# Mutating a minibinder against a Zunongwangia transcriptional regulator

The target is a putative transcriptional regulator of the BlaI/MecI/CopY family from Zunongwangia, possibly a single domain of the full protein.

Target sequence: MTAKSTLTLNEQLCFPVYGSTRIISRLYQPVLAKLQLSYPEYLVMLTLWENREVNIGQIRRQLYLNKESLMPILNSLQQKDFISIKEQTPDALETKIHITKTGKALKTRAKRIPFSLSRVLNTPVEELGSMQLLIKNFLNRFEKKK

The starting design is a 69-residue minibinder: SEEMTIEEMMEEFMKLKKHLRKRIKENPDPEQAKDLKQLLLNMEQLLKALLKEEDPGAFEEFEEMLKNA

Computed backbone of the complex, before any changes:
């Protein structure tokens, strides 16, 4: 009789992180659909609403994305006229991205997202904030070097 | 500062769990309630993993807190 070693989803340290990301994306989707944004697109727009102009390298680092994952998101946003991608440089990471007037105007509509999420999830905004605070502290401790 | 101690994280999670469990029961959309429940479970698992690695004594305390809630 052999005991079989099992690799299960529950034994994976990263699965709760992966699962939470998928669930959060799904919870955001009804709210973001009103803005014609996917969740990754929304995260890029948040970066631009804070800084107006960033290069691809900065977005990659802030959102923990590689270039392969980021470029389709940027192309989609440009097709929607929310961003403008400046002429690409030889170093693609230095290529600059600008928010358009249409993209700026979208910020006003996006300010309602926390309140819309609160209503959709039947959860006060303060309790959503507690979840964010805990996730932020998890990330800080996992990235801390000894 | 914004950095929380392990004790503060445990207390904040228990507060969040208590409030979210009430909201889950009151949510008229069962799929959204299921998503919230899974998120809460995922956060519990992450905190357990952190405690096991950084403070095994706190892990045992946390398990006791979960049992009494």
């Amino acid at each position: 009789m052999t005991a079989k070693s099992t690799l299960t989803l529950n034994e994976q340290l990263c699965f709760p992180v992966y699962g939470s990301t998928r669930i959060i994306s799904r919870l955001y989707q009804p709210v973001l659909a009103k803005l014609q944004l996917s969740y990754p697109e929304y995260l890029v727009m948040l970066t631009l609403w804070e800084n107006r102009e960033v290069n691809i390298g900065q977005i990659r680092r802030q959102l923990y994305l590689n270039k392969e994952s980021l470029m389709p998101i940027l192309n989609s946003l440009q097709q929607k006229d929310f961003i403008s991608i400046k002429e690409q440089t030889p170093d693609a990471l230095e290529t600059k991205i600008h928010i358009t007037k249409t993209g700026k105007a979208l910020k006003t509509r996006a300010k309602r997202i926390p309140f819309s999420l609160s209503r959709v999830l039947n959860t006060p905004v303060e309790e959503l904030g507690s979840m964010q605070l805990l996730i932020k502290n998890f990330l800080n401790r996992f990235e801390k070097k000894k | 500062s914004e950095e929380m101690t392990i004790e503060e994280m445990m207390e904040e999670f228990m507060k969040l769990k208590k409030h979210l469990r009430k909201r889950i029961k009151e949510n008229p959309d069962p799929e959204q309630a299921k998503d919230l429940k899974q998120l809460l479970l995922n956060m519990e698992q992450l905190l357990k993993a952190l405690l096991k690695e950084e403070d095994p004594g706190a892990f045992e305390e946390f398990e006791e807190m979960l049992k009494n809630a």

The site is mostly helical. It joins an early stretch of the target, including P16, S20 and I23, with a late stretch running from V120 to K145, and two binder helices lie against it. All structures and binding effects here are computed predictions, not measurements.

Each trial mutates the baseline, meaning the best design so far. Mutations always name binder residues.

## Trial 1: F13Y/L39V/N42W/L47V

How does F13Y/L39V/N42W/L47V fare against the baseline? It is predicted to fare far worse, and the starting design stays.

In the baseline, F13 rests on target L134, L39 on target S20, I24 and M131, and L47 on target F138. N42 touches target P16 and hydrogen-bonds to S20. The variant has no reliable pose. Valines may fall short of their partners and tryptophan may crowd the helix, but these effects cannot be separated.

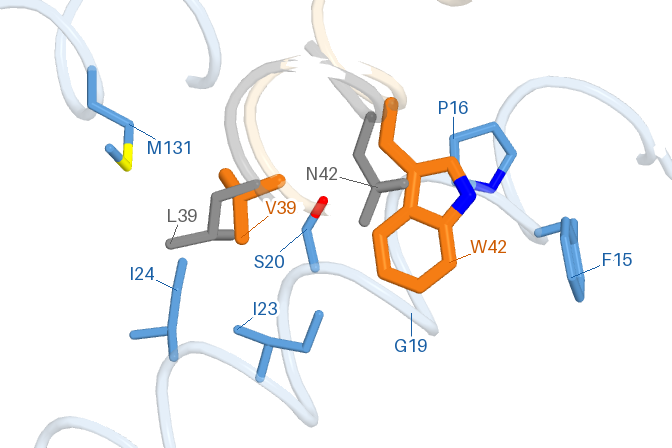
N42W and L39V near target P16, S20, I24 and M131, with old side chains gray, new ones orange and target residues blue. Each close-up shows one of several predicted models, with close polar atoms joined by dashes; the text counts only contacts that most of the models share.

## Trial 2: E26L/Q32F

Tighter or looser binding after E26L/Q32F? Looser, by prediction, so neither mutation is kept.

E26 only grazes target N122, and leucine finds no lasting partner. Position 32, on the second helix, shifts from target V120 to L121. Although M43 gains packing, N27 loses its hydrogen bond to the target L121 backbone and D35 leaves target L27. The rigid ring may unsettle this end of the interface.

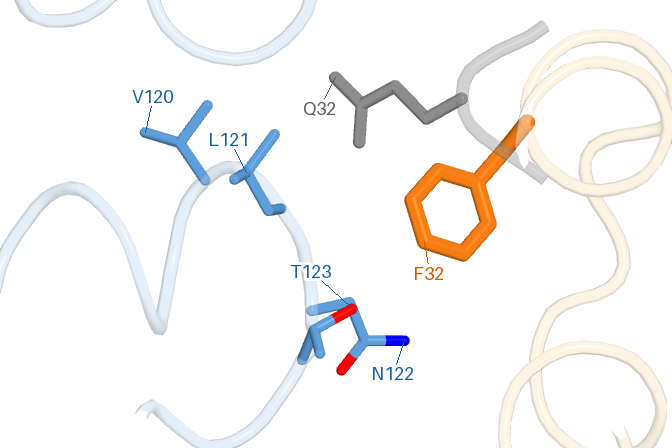
Q32F beside target V120, L121, N122 and T123.

## Trial 3: M4D/F13L

How does M4D/F13L alter recognition of the target? Predicted recognition worsens greatly, and the baseline stands.

M4, in the opening loop, lies against target L133 and N137 while its backbone hydrogen-bonds to N137 and R141. F13 touches target L134. The variant cannot be placed with confidence. A short, charged aspartate plausibly suits this packing role poorly, though F13L may contribute.

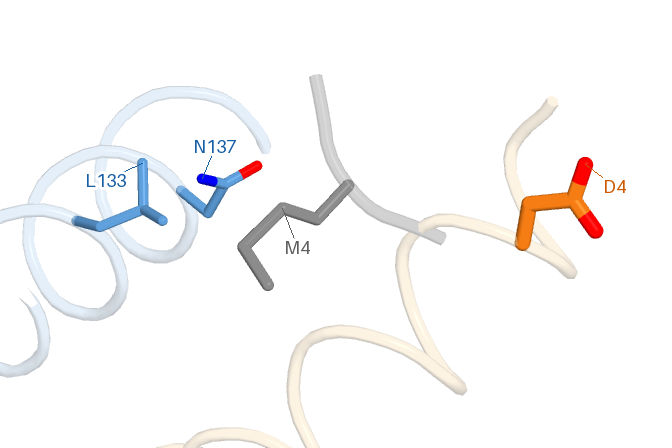
M4D near target L133 and N137, with the variant laid onto the earlier design's pose.

## Trial 4: M9R/L16F/R23Y

How does M9R/L16F/R23Y compare with the baseline? It is predicted to do far worse and is dropped.

All these positions lie on the first helix. M9 contacts target N137, F138 and R141, L16 contacts target E127 and M131, and R23 touches target N122 and P124 while forming a salt bridge with E127. No convincing pose emerges. Arginine at 9 would bring positive charge beside target R141, one possible cause among several.

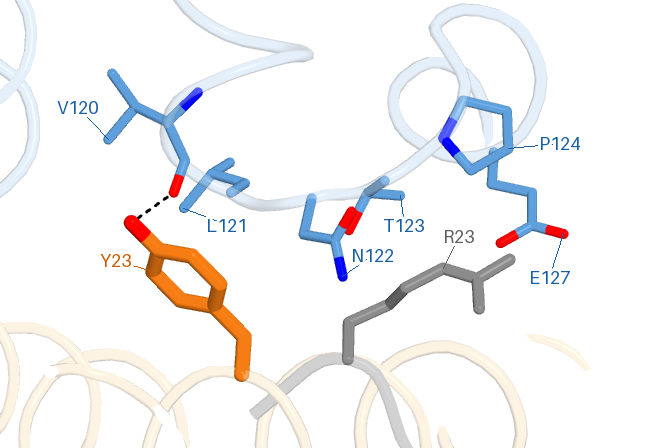
R23Y near target N122, P124 and E127.

## Trial 5: E12S/L47Y

Does E12S/L47Y tighten or loosen binding? The prediction is much looser binding, so the baseline holds.

E12 hydrogen-bonds to target S130 and leans on L134, while L47 meets target F138. The variant's placement is uncertain. Serine may be too short to do glutamate's work, or tyrosine too large for leucine's space.

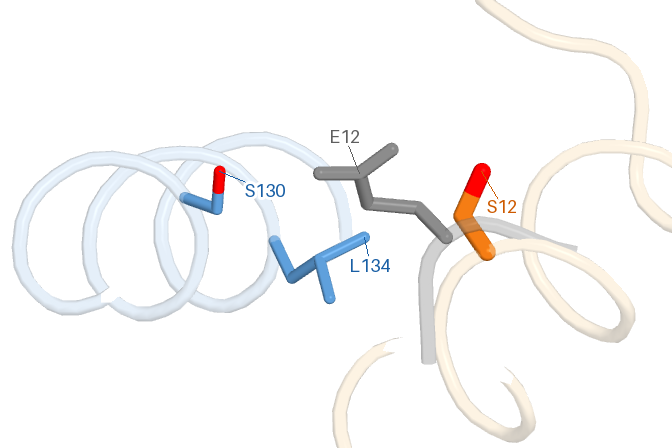
E12S beside target S130 and L134.

## Trial 6: F13I/Q32M

What does F13I/Q32M do to recognition? Predicted recognition is about unchanged, and the starting design remains the baseline.

Isoleucine at 13 keeps the contact with target L134. Methionine at 32 reaches beyond target V120 to L27, P30 and L121, a nonpolar patch suited to its flexible chain. Elsewhere some packing is added, but the salt bridge from E54 to target R141 disappears. Gains and losses may cancel.

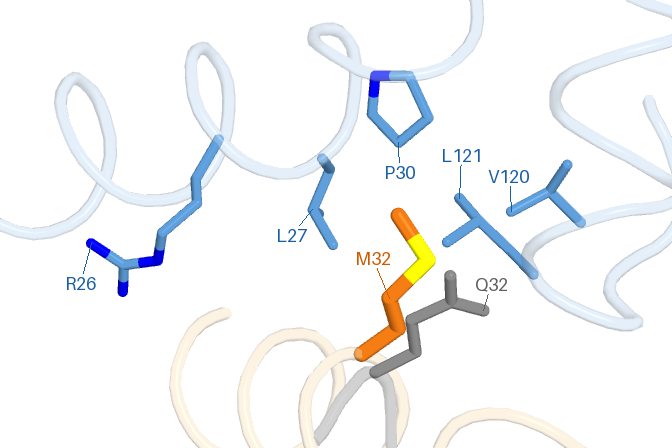
Q32M among target R26, L27, P30, V120 and L121.

## Trial 7: M9Q/L20A/E54T

How well does M9Q/L20A/E54T do against the target? Far worse than the baseline in the prediction, and it is discarded.

M9 sits against target N137, F138 and R141, L20 covers target M131, and E54 pairs with target R141. The mutations add polarity, remove bulk and remove a charge, respectively. Any could matter, and without a dependable pose the cause stays open.

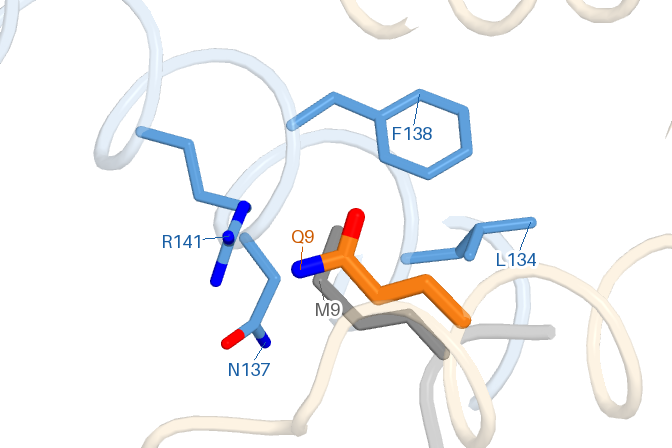
M9Q near target L134, N137, F138 and R141.

## Trial 8: M4Y/L20M/L50I

Tighter or looser with M4Y/L20M/L50I? Tighter, as modelled, and this variant becomes the baseline.

Tyrosine at 4 keeps methionine's contacts and adds target L134. Methionine at 20 retains target M131 and extends to T123. Isoleucine at 50, on the second helix, reaches target F138 and F142 as well as R141, putting a branched hydrocarbon against aromatic rings.

E12 loses its hydrogen bond to target S130 and F13 eases away from L134. The broader packing seems to outweigh such losses, though no single mutation can take the credit.

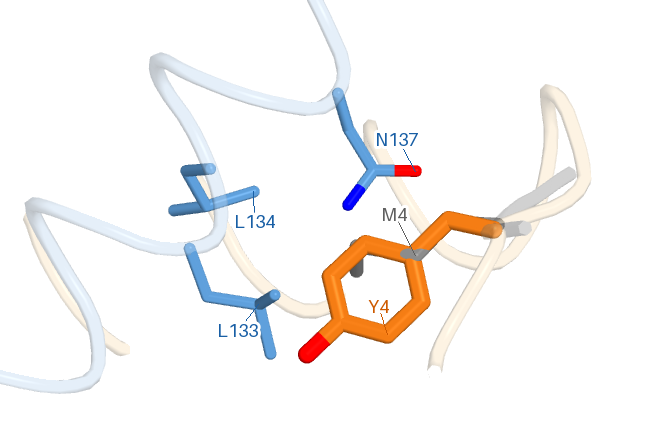
M4Y against target L133, L134 and N137.

## Trial 9: E2T/Y4L/L46Q

How does E2T/Y4L/L46Q change recognition? It is predicted to become far worse, so the trial 8 design stays.

E2 and Y4 both touch target L133 and hydrogen-bond to N137 through their backbones. L46 rests on target P16. The variant finds no trustworthy pose. Glutamine may be too polar for that surface, or the loop mutations may disturb the backbone's position.

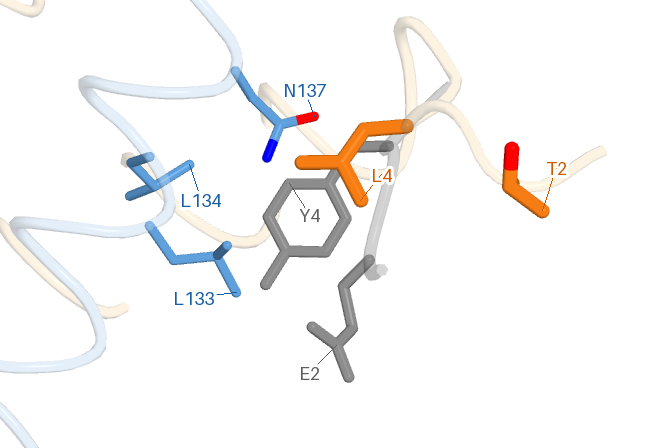
Y4L and E2T near target L133, L134 and N137, with the variant laid onto the earlier design's pose.

## Trial 10: F13M/L16F/L39I

Where does F13M/L16F/L39I stand relative to the baseline? Far below it in the prediction, and nothing is carried forward.

Methionine at 13 settles on target F138, which phenylalanine only brushed. Phenylalanine at 16 keeps leucine's partners, target M131 and L134. Isoleucine at 39, however, gives up target S20, I24 and M131 for I23. Y4 also loses target L134, and M20 loses M131. Branching close to the backbone may fit position 39 badly, although L39I is not tested alone.

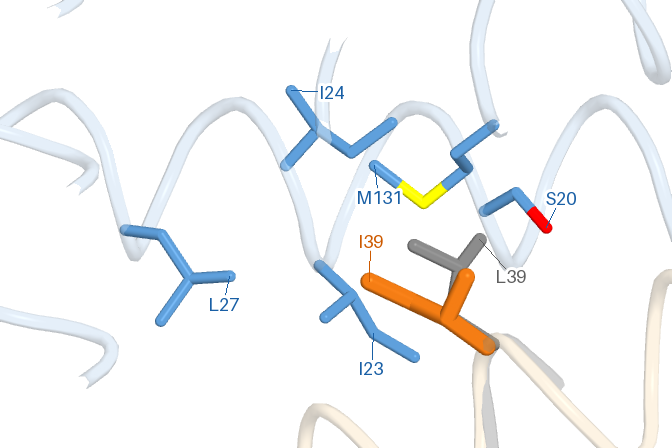
L39I near target S20, I23, I24, L27 and M131.

## Trial 11: M20I/L39Q/E54D

Is binding tighter or looser after M20I/L39Q/E54D? It is expected to be much looser, leaving the baseline in place.

M20 spans target T123 and M131, L39 sits among target S20, I24 and M131, and E54 pairs with target R141 and touches K145. The variant's pose is unresolved. Isoleucine and aspartate shorten the reach, while glutamine puts an amide into largely nonpolar surroundings, and each could be costly.

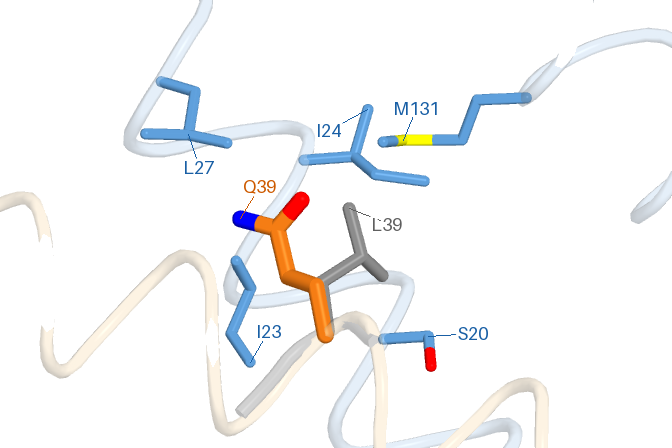
L39Q near target S20, I24 and M131, with the variant laid onto the earlier design's pose.

## Trial 12: L39A/E53I

How is recognition affected by L39A/E53I? It worsens sharply in the prediction, and the trial 8 design remains.

Alanine removes most of the side chain that meets target S20, I24 and M131, and isoleucine replaces a glutamate lying against target K145. No credible pose results. Valine, isoleucine, glutamine and alanine at 39 have all appeared in much poorer variants, suggesting that leucine's shape matters, though each came with other mutations.

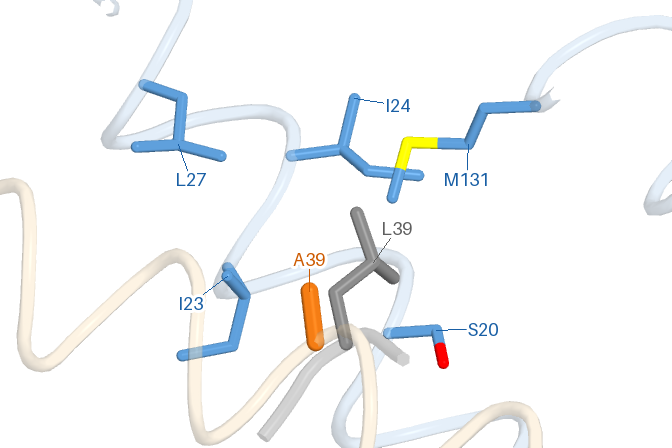
L39A near target S20, I23, I24 and M131.

## Trial 13: Y4M/Q32I

How does Y4M/Q32I fare against the baseline? It is predicted to fare better and becomes the new baseline.

The restored methionine at 4 keeps all of tyrosine's contacts, so the ring appears dispensable. Isoleucine at 32 gives up a hydrogen bond to the target V120 backbone but still packs against V120 and L121. F13 regains target L134, and D35 regains target L27. A compact nonpolar residue may suit this patch, although the contacts do not settle which mutation helps.

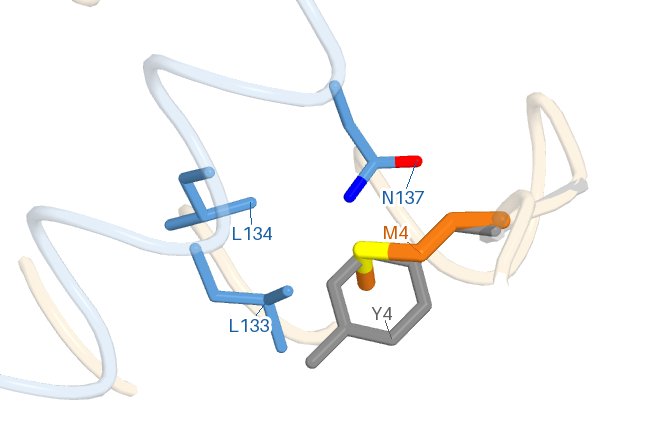
Y4M against target L133, L134 and N137.

## Trial 14: K15R/R23Y/N27Q/L46M

Tighter or looser binding after K15R/R23Y/N27Q/L46M? The prediction is tighter, and all these mutations are carried forward.

K15 had no stable partner, but arginine forms a salt bridge with target E127 and hydrogen-bonds to S130. Tyrosine at 23 loses the old bridge to E127 while staying on target P124. The longer glutamine at loop position 27 bonds to the target backbone at V120 as well as L121. Methionine at 46 trades target L13 for V17, keeping P16 and F138. Some packing is lost, including that of L39 on target M131.

R23Y also appeared in trial 4. Here R15 may compensate by taking over the pairing with target E127, though the other mutations differ too.

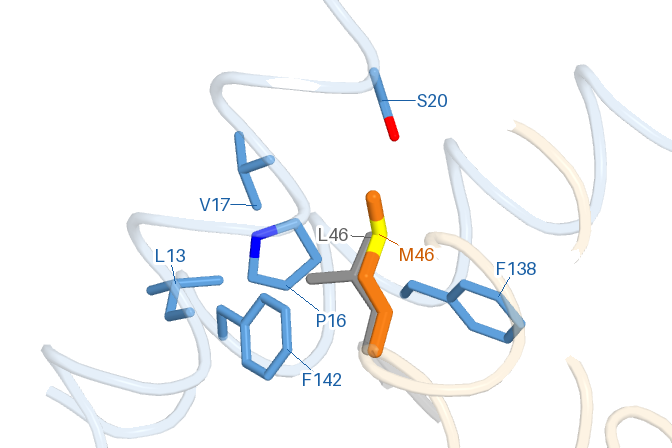
L46M among target L13, P16, V17 and F138.

## Trial 15: E12M/F13I/R15S/D35Y

How does E12M/F13I/R15S/D35Y alter recognition? Predicted recognition is far poorer, so the trial 14 design stays.

E12 and R15 hydrogen-bond to target S130, R15 pairs with target E127, and D35 pairs with target R26 while touching I23 and L27. F13 rests on target L134. The variant has no well-defined pose. Since F13I was tolerated in trial 6, the loss of charged side chains is the likelier explanation.

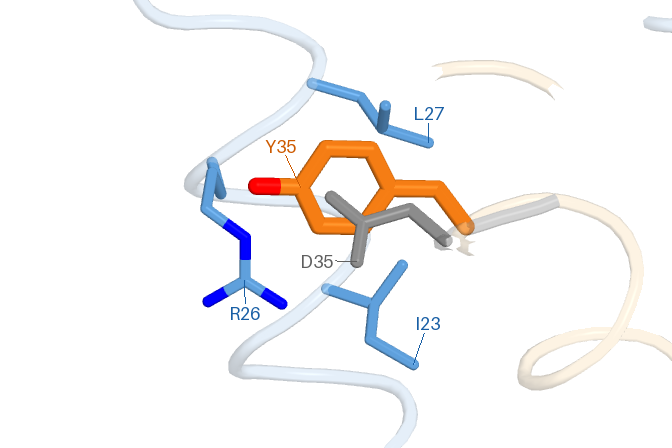
D35Y near target I23, R26 and L27, with the variant laid onto the earlier design's pose.

## Trial 16: E3L/E54K

How does E3L/E54K compare with the baseline? It is predicted to do about equally well and is not adopted.

Leucine at 3 exchanges a salt bridge with target K144 for packing on N140. Lysine at 54 loses the bridge to target R141 and only skims it and L9. E53 picks up target L9, while I50 loses F142. These salt bridges at the rim appear expendable.

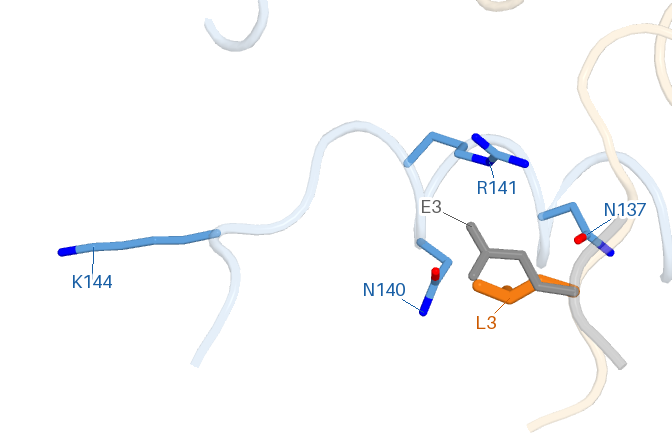
E3L near target N137, N140, R141 and K144.

## What this target wants from a binder

The best design comes from trial 14. It carries K15R/L20M/R23Y/N27Q/Q32I/L46M/L50I and is predicted to be far better than the start, with a confidently modelled interface.

Final sequence: SEEMTIEEMMEEFMRLKKHMRKYIKEQPDPEIAKDLKQLLLNMEQMLKAILKEEDPGAFEEFEEMLKNA

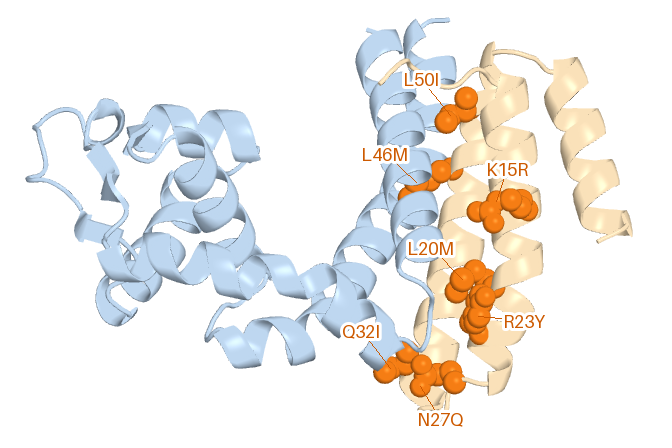
The final complex, with the target pale blue, the binder pale orange and side chains that differ from the start as orange spheres.

Because mutations came in groups, preferences at single positions are inferences. The predictions favor a nonpolar core, with binder M9, M43, M46, L47 and I50 around target F138, binder L16 and M20 on target M131, and leucine at 39 against target S20 and I24. Binder position 4 accepts methionine or tyrosine beside target L133, L134 and N137, and isoleucine at 32 suits target L121.

Around that core, the predictions favor polar side chains that reach specific partners: binder R15 to target E127 and S130, E12 to S130, Q27 to the V120 and L121 backbone, D35 to R26, and N42 to S20. The acids at binder positions 3 and 54 seem less important.

The predictions argue against replacing binder L39, putting charged or polar side chains at 4, 9 or 46, placing phenylalanine at 16 or 32, and removing the charges at 12, 15 and 35 together.